# Side-chain substitutions in an antibody Fv against a (2Fe-2S)-binding protein

The target is a (2Fe-2S)-binding protein from Pseudomonadota, or possibly one domain of it: MPIVTFHKNGQTYRDEVAPKSNLVVRAGIKAYPYPHLQYQCGMGKCATCATRVLSGAEHLPPPNWKEKKQLGERLDQGWRLTCQLWIEHDIELQQD

The starting Fv comprises a heavy and a light variable domain: VH: QVQLVQSGAEVKKPGASVKVSCKASGYTRTNYNMHWVRQAPGQGLEWMGRIGNHPRTIKYAPRLQDRVTMTRDTSTSTVYMELSSLRSEDTAVYYCAREDFSGRILEDYWGQGTTVTVSS VL: DVVMTQSPLSLPVTLGQPASISCKSSQSLQHLGKYNYLNWFQQRPGQSPRRLIYEASNRASGVPDRFSGSGSGTDFTLKISRVEAEDVGVYYCMQSFVSPYTFGQGTRLEIK

Predicted structure:
């Protein structure tokens, strides 16, 4: 089961998730990483769920068109829209 | 420990091209950008562009994009910057710089610099 | 292009005293109301630059805690709490918010 490490405002949280989990969907039903993960739309229509991927980015698919629209150059600085990711491997994320 | 070693100094005529190499040694993390920055004599720093661990993440400074090409050879851990149609104002020290954001704290590595002199 | 303006351009400091360098951008470097894409670099005499600060206030790896960054939007400050002899060099701010990334003109720090 993938381990998701989540850094928020200087604190570090860590737990397992089922393969192919979406962390925004999980937060919506009050599962880890609730309540720490900030998000709003959950559909790639905003950038509130944006996180910096510190490790595990090599296992992620290329950015989709929603991520390109919302993040622009932030995609080249390690940012992804967390609501657009289905986690299959260990990953380390940062959001402040 | 990660080190970046650049190719040696070059003297060129106007209109020629130069290709500078930047070889990384030590282990390579997967979440980084390699930048090229130049510094003319007695002047400040100018960003030329970057290449990430994936070719689709290449970005060039607009005023250089017609003359600059950045490439990577993963088998040798080497990044190249080629600047064509050289002018005297391209005389500078050219640096490669690795921005590694794979951890919570950013790691920053720079090559020693490569002096390129363009004179007639 | 985003213009980065540093002040002062020359900063003589007594060893052991604090130093402060200002950087202003021609447009906001803030994204999502909280992330400021402003960096500080140090270039010692005869050496390559090194990053000191990223995202306005975060120290890069291996940077002593006497270096601190602050500010948001368009106004940023680098502070050295106690200047040491090894701090002599030129300090540059750089915005990494939009391409092309642009540097300030540099601030030369010297021990008087």
């Amino acid at each position: 089961m993938p381990i998701v490490t989540f850094h928020k405002n200087g604190q570090t949280y860590r737990d397992e998730v089922a393969p192919k989990s979406n962390l925004v969907v999980r937060a919506g039903i009050k599962a880890y990483p609730y309540p720490h993960l900030q998000y709003q739309c959950g559909m790639g229509k905003c950038a509130t769920c944006a996180t910096r991927v510190l490790s595990g980015a090599e296992h992620l698919p290329p950015p989709n068109w929603k991520e390109k629209k919302q993040l622009g150059e932030r995609l080249d600085q390690g940012w992804r829209l967390t609501c657009q990711l289905w986690i299959e491997h260990d990953i380390e994320l940062q959001q402040d | 420990q990660v080190q970046l070693v650049q190719s040696g100094a070059e003297v060129k005529k106007p209109g020629a091209s130069v290709k500078v190499s930047c070889k990384a040694s030590g282990y390579t993390r997967t979440n980084y950008n390699m930048h090229w920055v130049r510094q003319a004599p007695g002047q400040g720093l100018e960003w030329m562009g970057r290449i990430g661990n994936h070719p689709r993440t290449i970005k060039y400074a607009p005023r250089l994009q017609d003359r600059v090409t950045m490439t990577r050879d993963t088998s040798t851990s080497t990044v190249y910057m080629e600047l064509s149609s050289l002018r005297s104002e391209d005389t500078a020290v050219y640096y490669c710089a690795r921005e590694d954001f794979s951890g919570r704290i950013l790691e920053d590595y720079w090559g020693q610099g490569t002096t390129v002199t363009v004179s007639s | 292009d985003v213009v980065m303006t540093q002040s002062p351009l020359s900063l003589p400091v007594t060893l052991g005293q604090p130093a402060s360098i200002s950087c202003k951008s021609s447009q906001s470097l803030q994204h999502l109301g909280k992330y400021n894409y402003l960096n500080w670099f140090q270039q010692r005499p005869g050496q390559s630059p090194r990053r000191l600060i990223y995202e306005a206030s975060n120290r890069a790896s291996g940077v002593p805690d006497r270096f601190s960054g602050s500010g948001s939007g368009t106004d940023f400050t680098l502070k050295i709490s106690r200047v040491e002899a090894e701090d002599v060099g030129v300090y540059y701010c750089m915005q990494s918010f939009v391409s092309p990334y642009t540097f300030g003109q540099g601030t030369r720090l010297e021990i008087k």

The site centres on target E73 to W79, a largely helical stretch that the heavy and light loops share. Around it, the heavy chain reaches target H7, L54 and E58, and the light chain target A47, R52 and D96. All structures here are computational predictions, and all outcomes are calculated at their interfaces rather than measured.

Numbering is sequential along each chain. Each mutant is compared with the parent, meaning the best design so far, and its substitutions are carried forward only if it scores above that parent.

## The heavy CDR-H2 and CDR-H3 loops

The first mutant, heavy G52→N + P55→Y, alters two CDR-H2 residues that have no consistent contact with the target. It scores above the starting design and becomes the parent. Heavy N52 rests against target D76, while heavy Y55 lies on target P63 and hydrogen-bonds to R80. Neighbouring heavy H54 also gains contact with target A57 and E58. The larger side chains probably fill unused space, although their contributions cannot be separated.

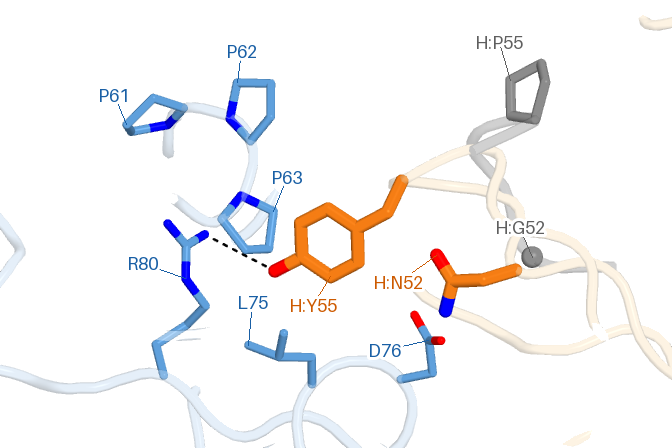
Heavy G52→N + P55→Y near target P63, D76 and R80, with old side chains in gray, new ones in orange and target residues in blue. In every panel, a dashed line is a polar contact in that particular model; the discussion ignores those that don't recur across predictions.

Heavy F101→S removes a CDR-H3 ring that leans on target Q77. The mutant scores level with the parent. The serine forms a main-chain hydrogen bond with target G78, and heavy R104 leaves target H7 and gains a salt bridge to E92. These polar contacts may offset the lost packing.

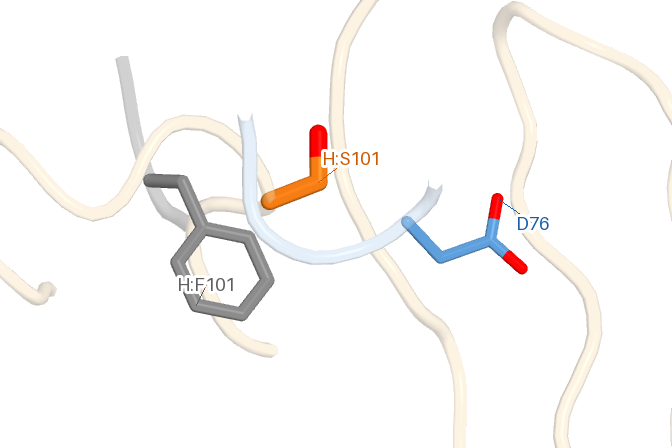
Heavy F101→S beside target D76.

## The light CDR-L1 and CDR-L3 loops

Light K34→R + S96→Q changes a lysine that touches target D96 and bonds to its backbone, and a serine whose backbone bonds to target R74 and Q77. This mutant is expected to be a weaker binder. Light R34 bonds to target Q38 instead of D96, light Q96 retains only target Q77, and light Y101 loses its own bond to that residue. Either longer side chain could be disturbing a closely fitted polar network.

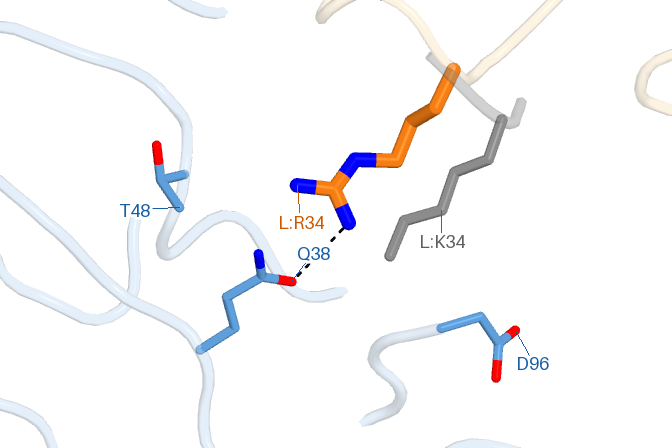
Light K34→R with target Q38, T48 and D96.

In light Y35→R + S99→D, the original tyrosine lies against target W79 and D96, and the serine hydrogen-bonds to target E73. The score is essentially unchanged. Light R35 preserves the W79 contact and the tyrosine's bond to the target D96 backbone, suggesting that a long side chain with a hydrogen-bond donor can stand in for the ring. Light D99 holds target E73 through its backbone but brings like charges together.

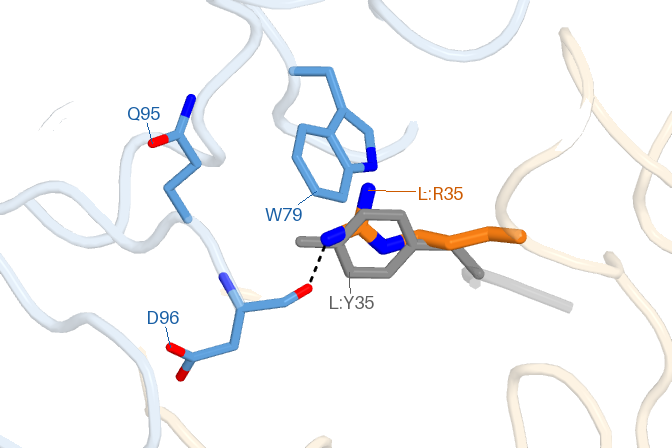
Light Y35→R with target W79, Q95 and D96.

## Heavy CDR-H2 at target A57 and E58

Heavy H54→L replaces a histidine that bonds to the backbone of target A57 and touches E58. The mutant scores far above the parent and takes its place. Leucine gives up the hydrogen bond and nestles against both target residues. A likely explanation is that the alanine methyl group and the aliphatic part of the glutamate suit a nonpolar partner, which is less costly to remove from water than histidine.

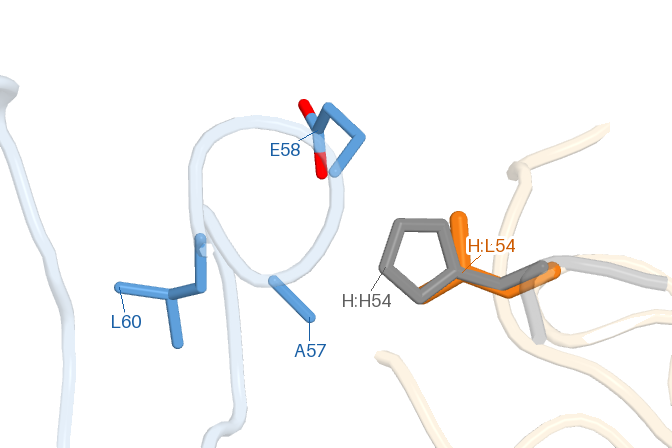
Heavy H54→L with target A57, E58 and L60.

Heavy L54→I exchanges that leucine, seated on target A57 and E58, for its isomer. The two designs score about alike. Isoleucine covers the same residues while several polar contacts shift elsewhere, so the patch seems to accept either branching pattern.

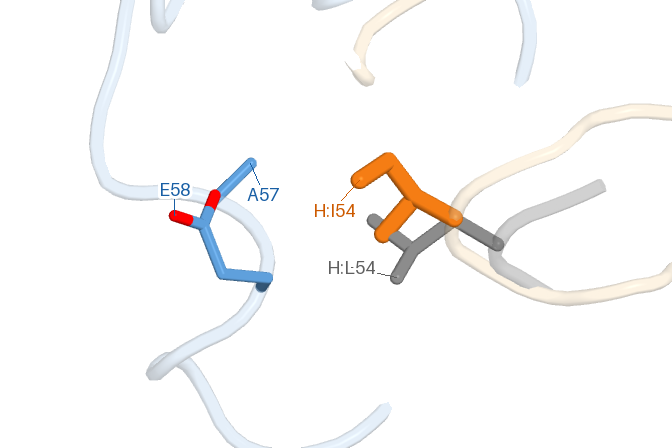
Heavy L54→I with target A57 and E58.

## Around the target helix at E73 to Q77

Light Y37→V shortens a residue that lies across target R74 and Q77 and hydrogen-bonds to W79. Predicted binding stays about the same. Valine only grazes target R74 and Q77, and the contacts do not explain why so much can be given up.

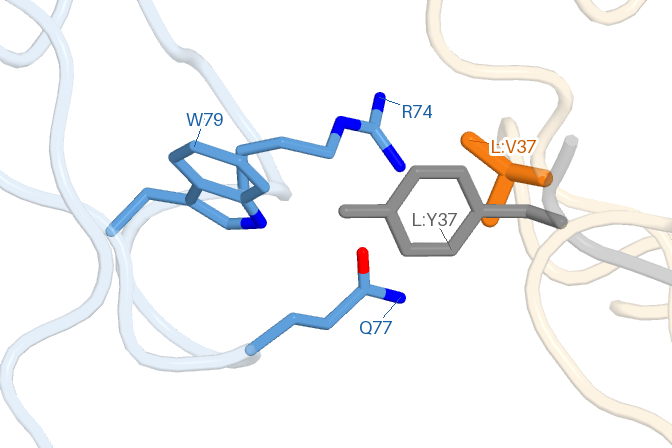
Light Y37→V with target R74, Q77 and W79.

Heavy R50→Y + light H31→F replaces an arginine salt-bridged to target E73 and D76, and a histidine resting on target R74 and W79. Expected to be a stronger binder, this mutant becomes the parent. Heavy Y50 hydrogen-bonds to target D76 and lies against it, joined by heavy T57. Light F31 keeps the histidine's partners and adds target A47 and L71. Fuller burial of this largely nonpolar patch is a plausible cause, but neither substitution is tested alone.

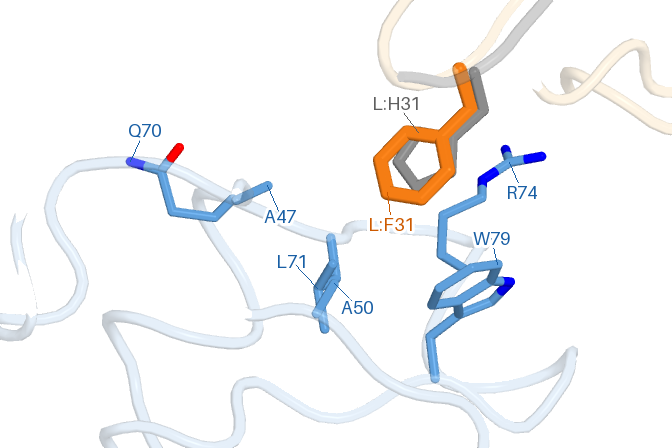
Light H31→F among target A47, L71, R74 and W79.

Light V98→R alters a residue that only brushes target E73 and R74. It scores neither clearly above nor below the parent. The arginine hardly reaches target E73 and forms no salt bridge, so its complementary charge apparently goes unused.

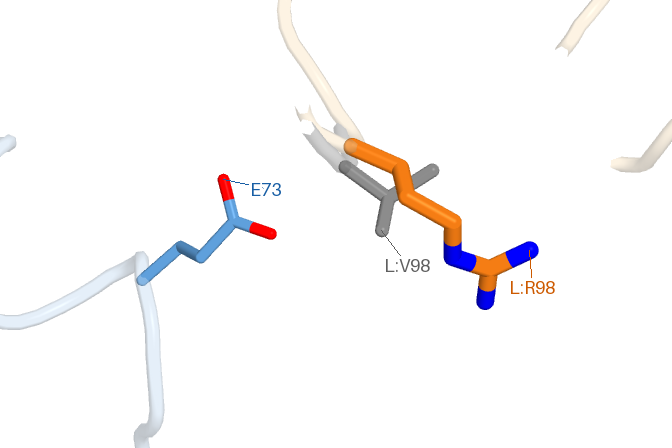
Light V98→R near target E73.

Heavy F101→Y adds a hydroxyl to the ring that now sits against target D76 and Q77. The result is on a par with the parent. Tyrosine keeps only the Q77 contact, and its hydroxyl appears to find no partner on the target.

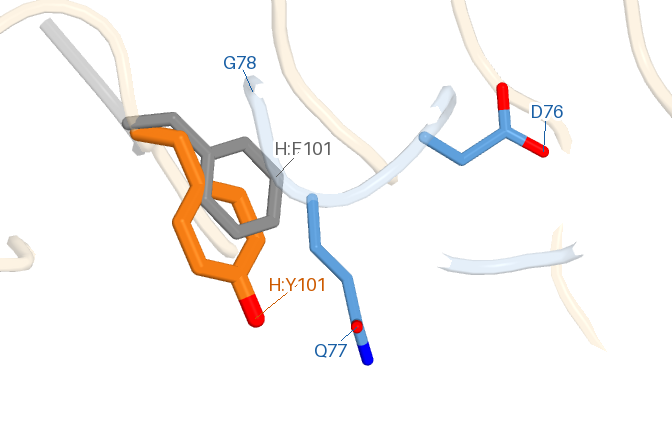
Heavy F101→Y with target D76, Q77 and G78.

## Light CDR-L1 at target A47

Light L32→P replaces a leucine in contact with target A47. This mutant scores below the parent. Proline makes no lasting contact, and light K34 loses its bond to the target D96 backbone. The missing nonpolar contact, or proline's constraint on the loop, may be responsible.

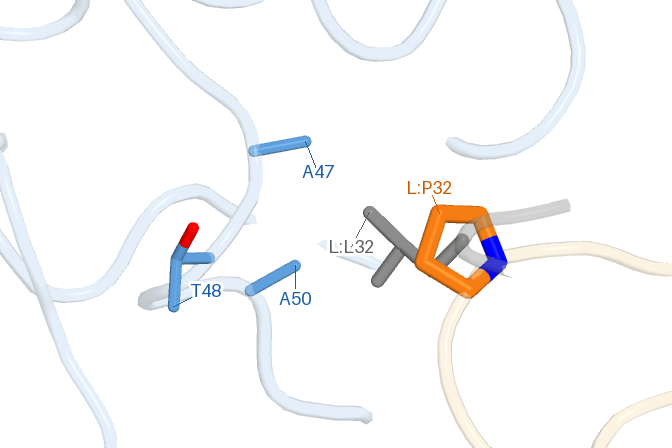
Light L32→P with target A47, T48 and A50.

## Heavy CDR-H3 and light CDR-L3

Heavy G103→I + light Y101→N changes a glycine that shares a main-chain hydrogen bond with target L54, and a tyrosine that bonds to target E73 and Q77. The score shows no real change. Heavy I103 merely skims target L54, and light N101 has no stable partner on the target. The lost bonds may contribute little more than the bonds to water that could replace them.

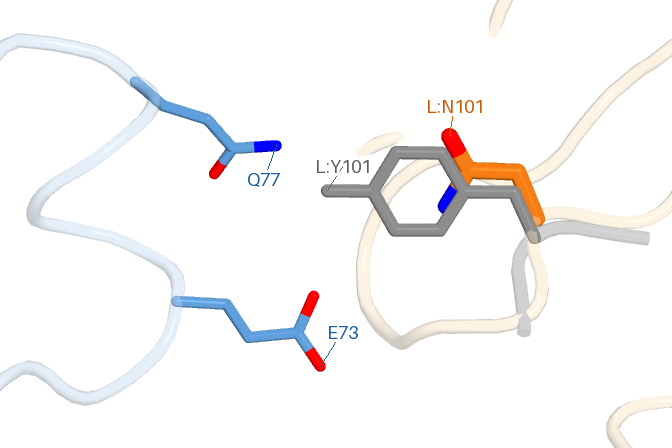
Light Y101→N with target E73 and Q77.

Heavy F101→V + R104→T trims the ring on target D76 and Q77 and the arginine lying along target H7 and L54. Mutant and parent are expected to bind similarly. Valine still meets target Q77, whereas threonine scarcely reaches target L54. Together with the serine and tyrosine mutants, this suggests that heavy position 101 does not need a ring.

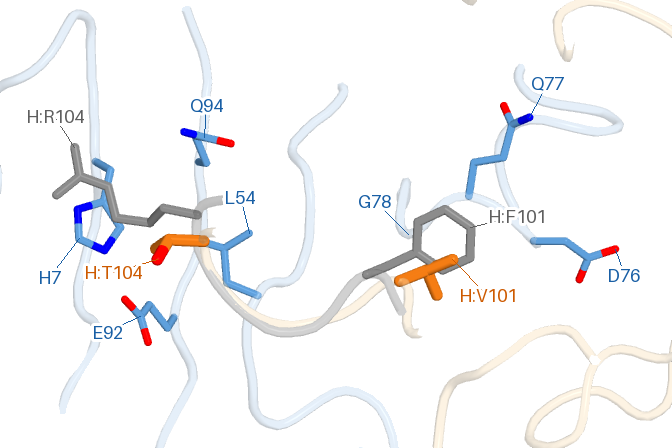
Heavy F101→V + R104→T with target H7, L54, D76 and Q77.

## Heavy CDR-H2 together with other loops

Heavy L54→A + light Y37→T shrinks the leucine on target A57 and E58 and the tyrosine on target R74, Q77 and W79. A weaker binder is expected. Alanine loses touch with the target, threonine makes only glancing contact, and light F97 no longer rests on target R74. Because valine is tolerated at light position 37 in an earlier parent, the missing leucine is the likelier cause, though the pair does not establish this.

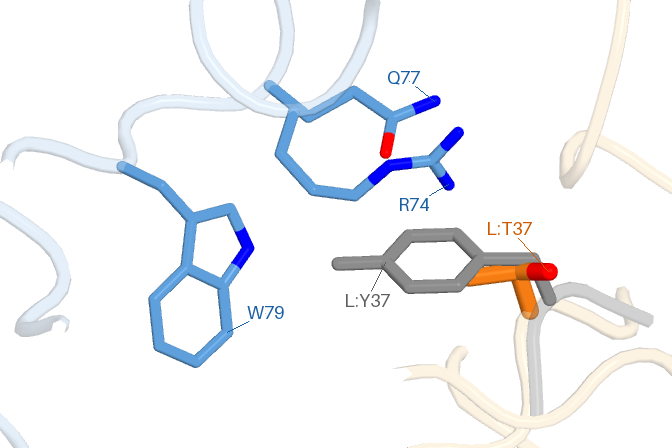
Light Y37→T with target R74, Q77 and W79.

Heavy Y55→L + R104→Y replaces the tyrosine that covers target P63 and bonds to R80, along with the arginine on target H7 and L54. The mutant roughly matches the parent. Heavy L55 contacts target P63 and L75, and heavy Y104 contacts target H7 and Q94. New packing may compensate for the lost bond to target R80.

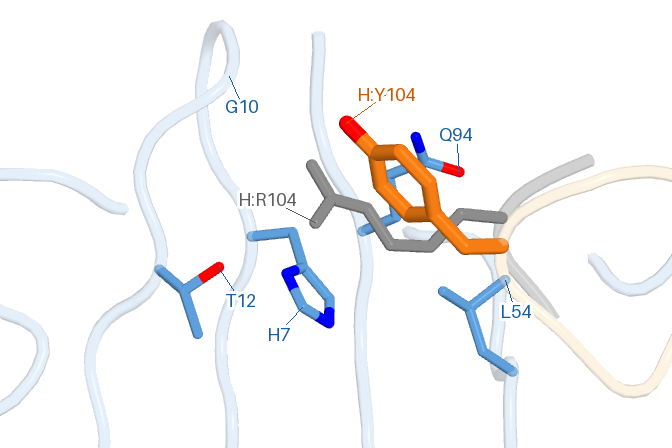
Heavy R104→Y with target H7, L54 and Q94.

## The interface as a whole

The best design carries heavy R50→Y + G52→N + H54→L + P55→Y + light H31→F, and it scores far above the starting design, with a confidently predicted interface.

Its sequence is: VH: QVQLVQSGAEVKKPGASVKVSCKASGYTRTNYNMHWVRQAPGQGLEWMGYINNLYRTIKYAPRLQDRVTMTRDTSTSTVYMELSSLRSEDTAVYYCAREDFSGRILEDYWGQGTTVTVSS VL: DVVMTQSPLSLPVTLGQPASISCKSSQSLQFLGKYNYLNWFQQRPGQSPRRLIYEASNRASGVPDRFSGSGSGTDFTLKISRVEAEDVGVYYCMQSFVSPYTFGQGTRLEIK

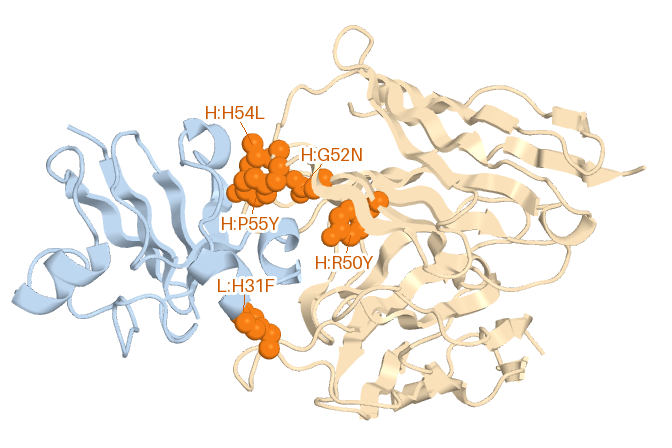
The final complex, with the target in pale blue, the binder in pale orange and side chains that differ from the start as orange spheres.

The predictions favor a binder that holds target E73 to Q77 with hydrogen bonds and covers the nonpolar surfaces on either side. The clearest preference is for leucine or isoleucine at heavy position 54, against target A57 and E58. Supported only as pairs are heavy N52 with Y55, on target D76 and P63, and heavy Y50 with light F31, on target D76 and the patch formed by A47, L71, R74 and W79. Leucine also appears acceptable at heavy position 55.

Heavy positions 101, 103 and 104 and light positions 35, 37, 98, 99 and 101 each tolerate at least one alternative, with no predicted gain. The changes to avoid are proline in place of light L32, the longer pair light K34→R + S96→Q, and the joint truncation heavy L54→A + light Y37→T.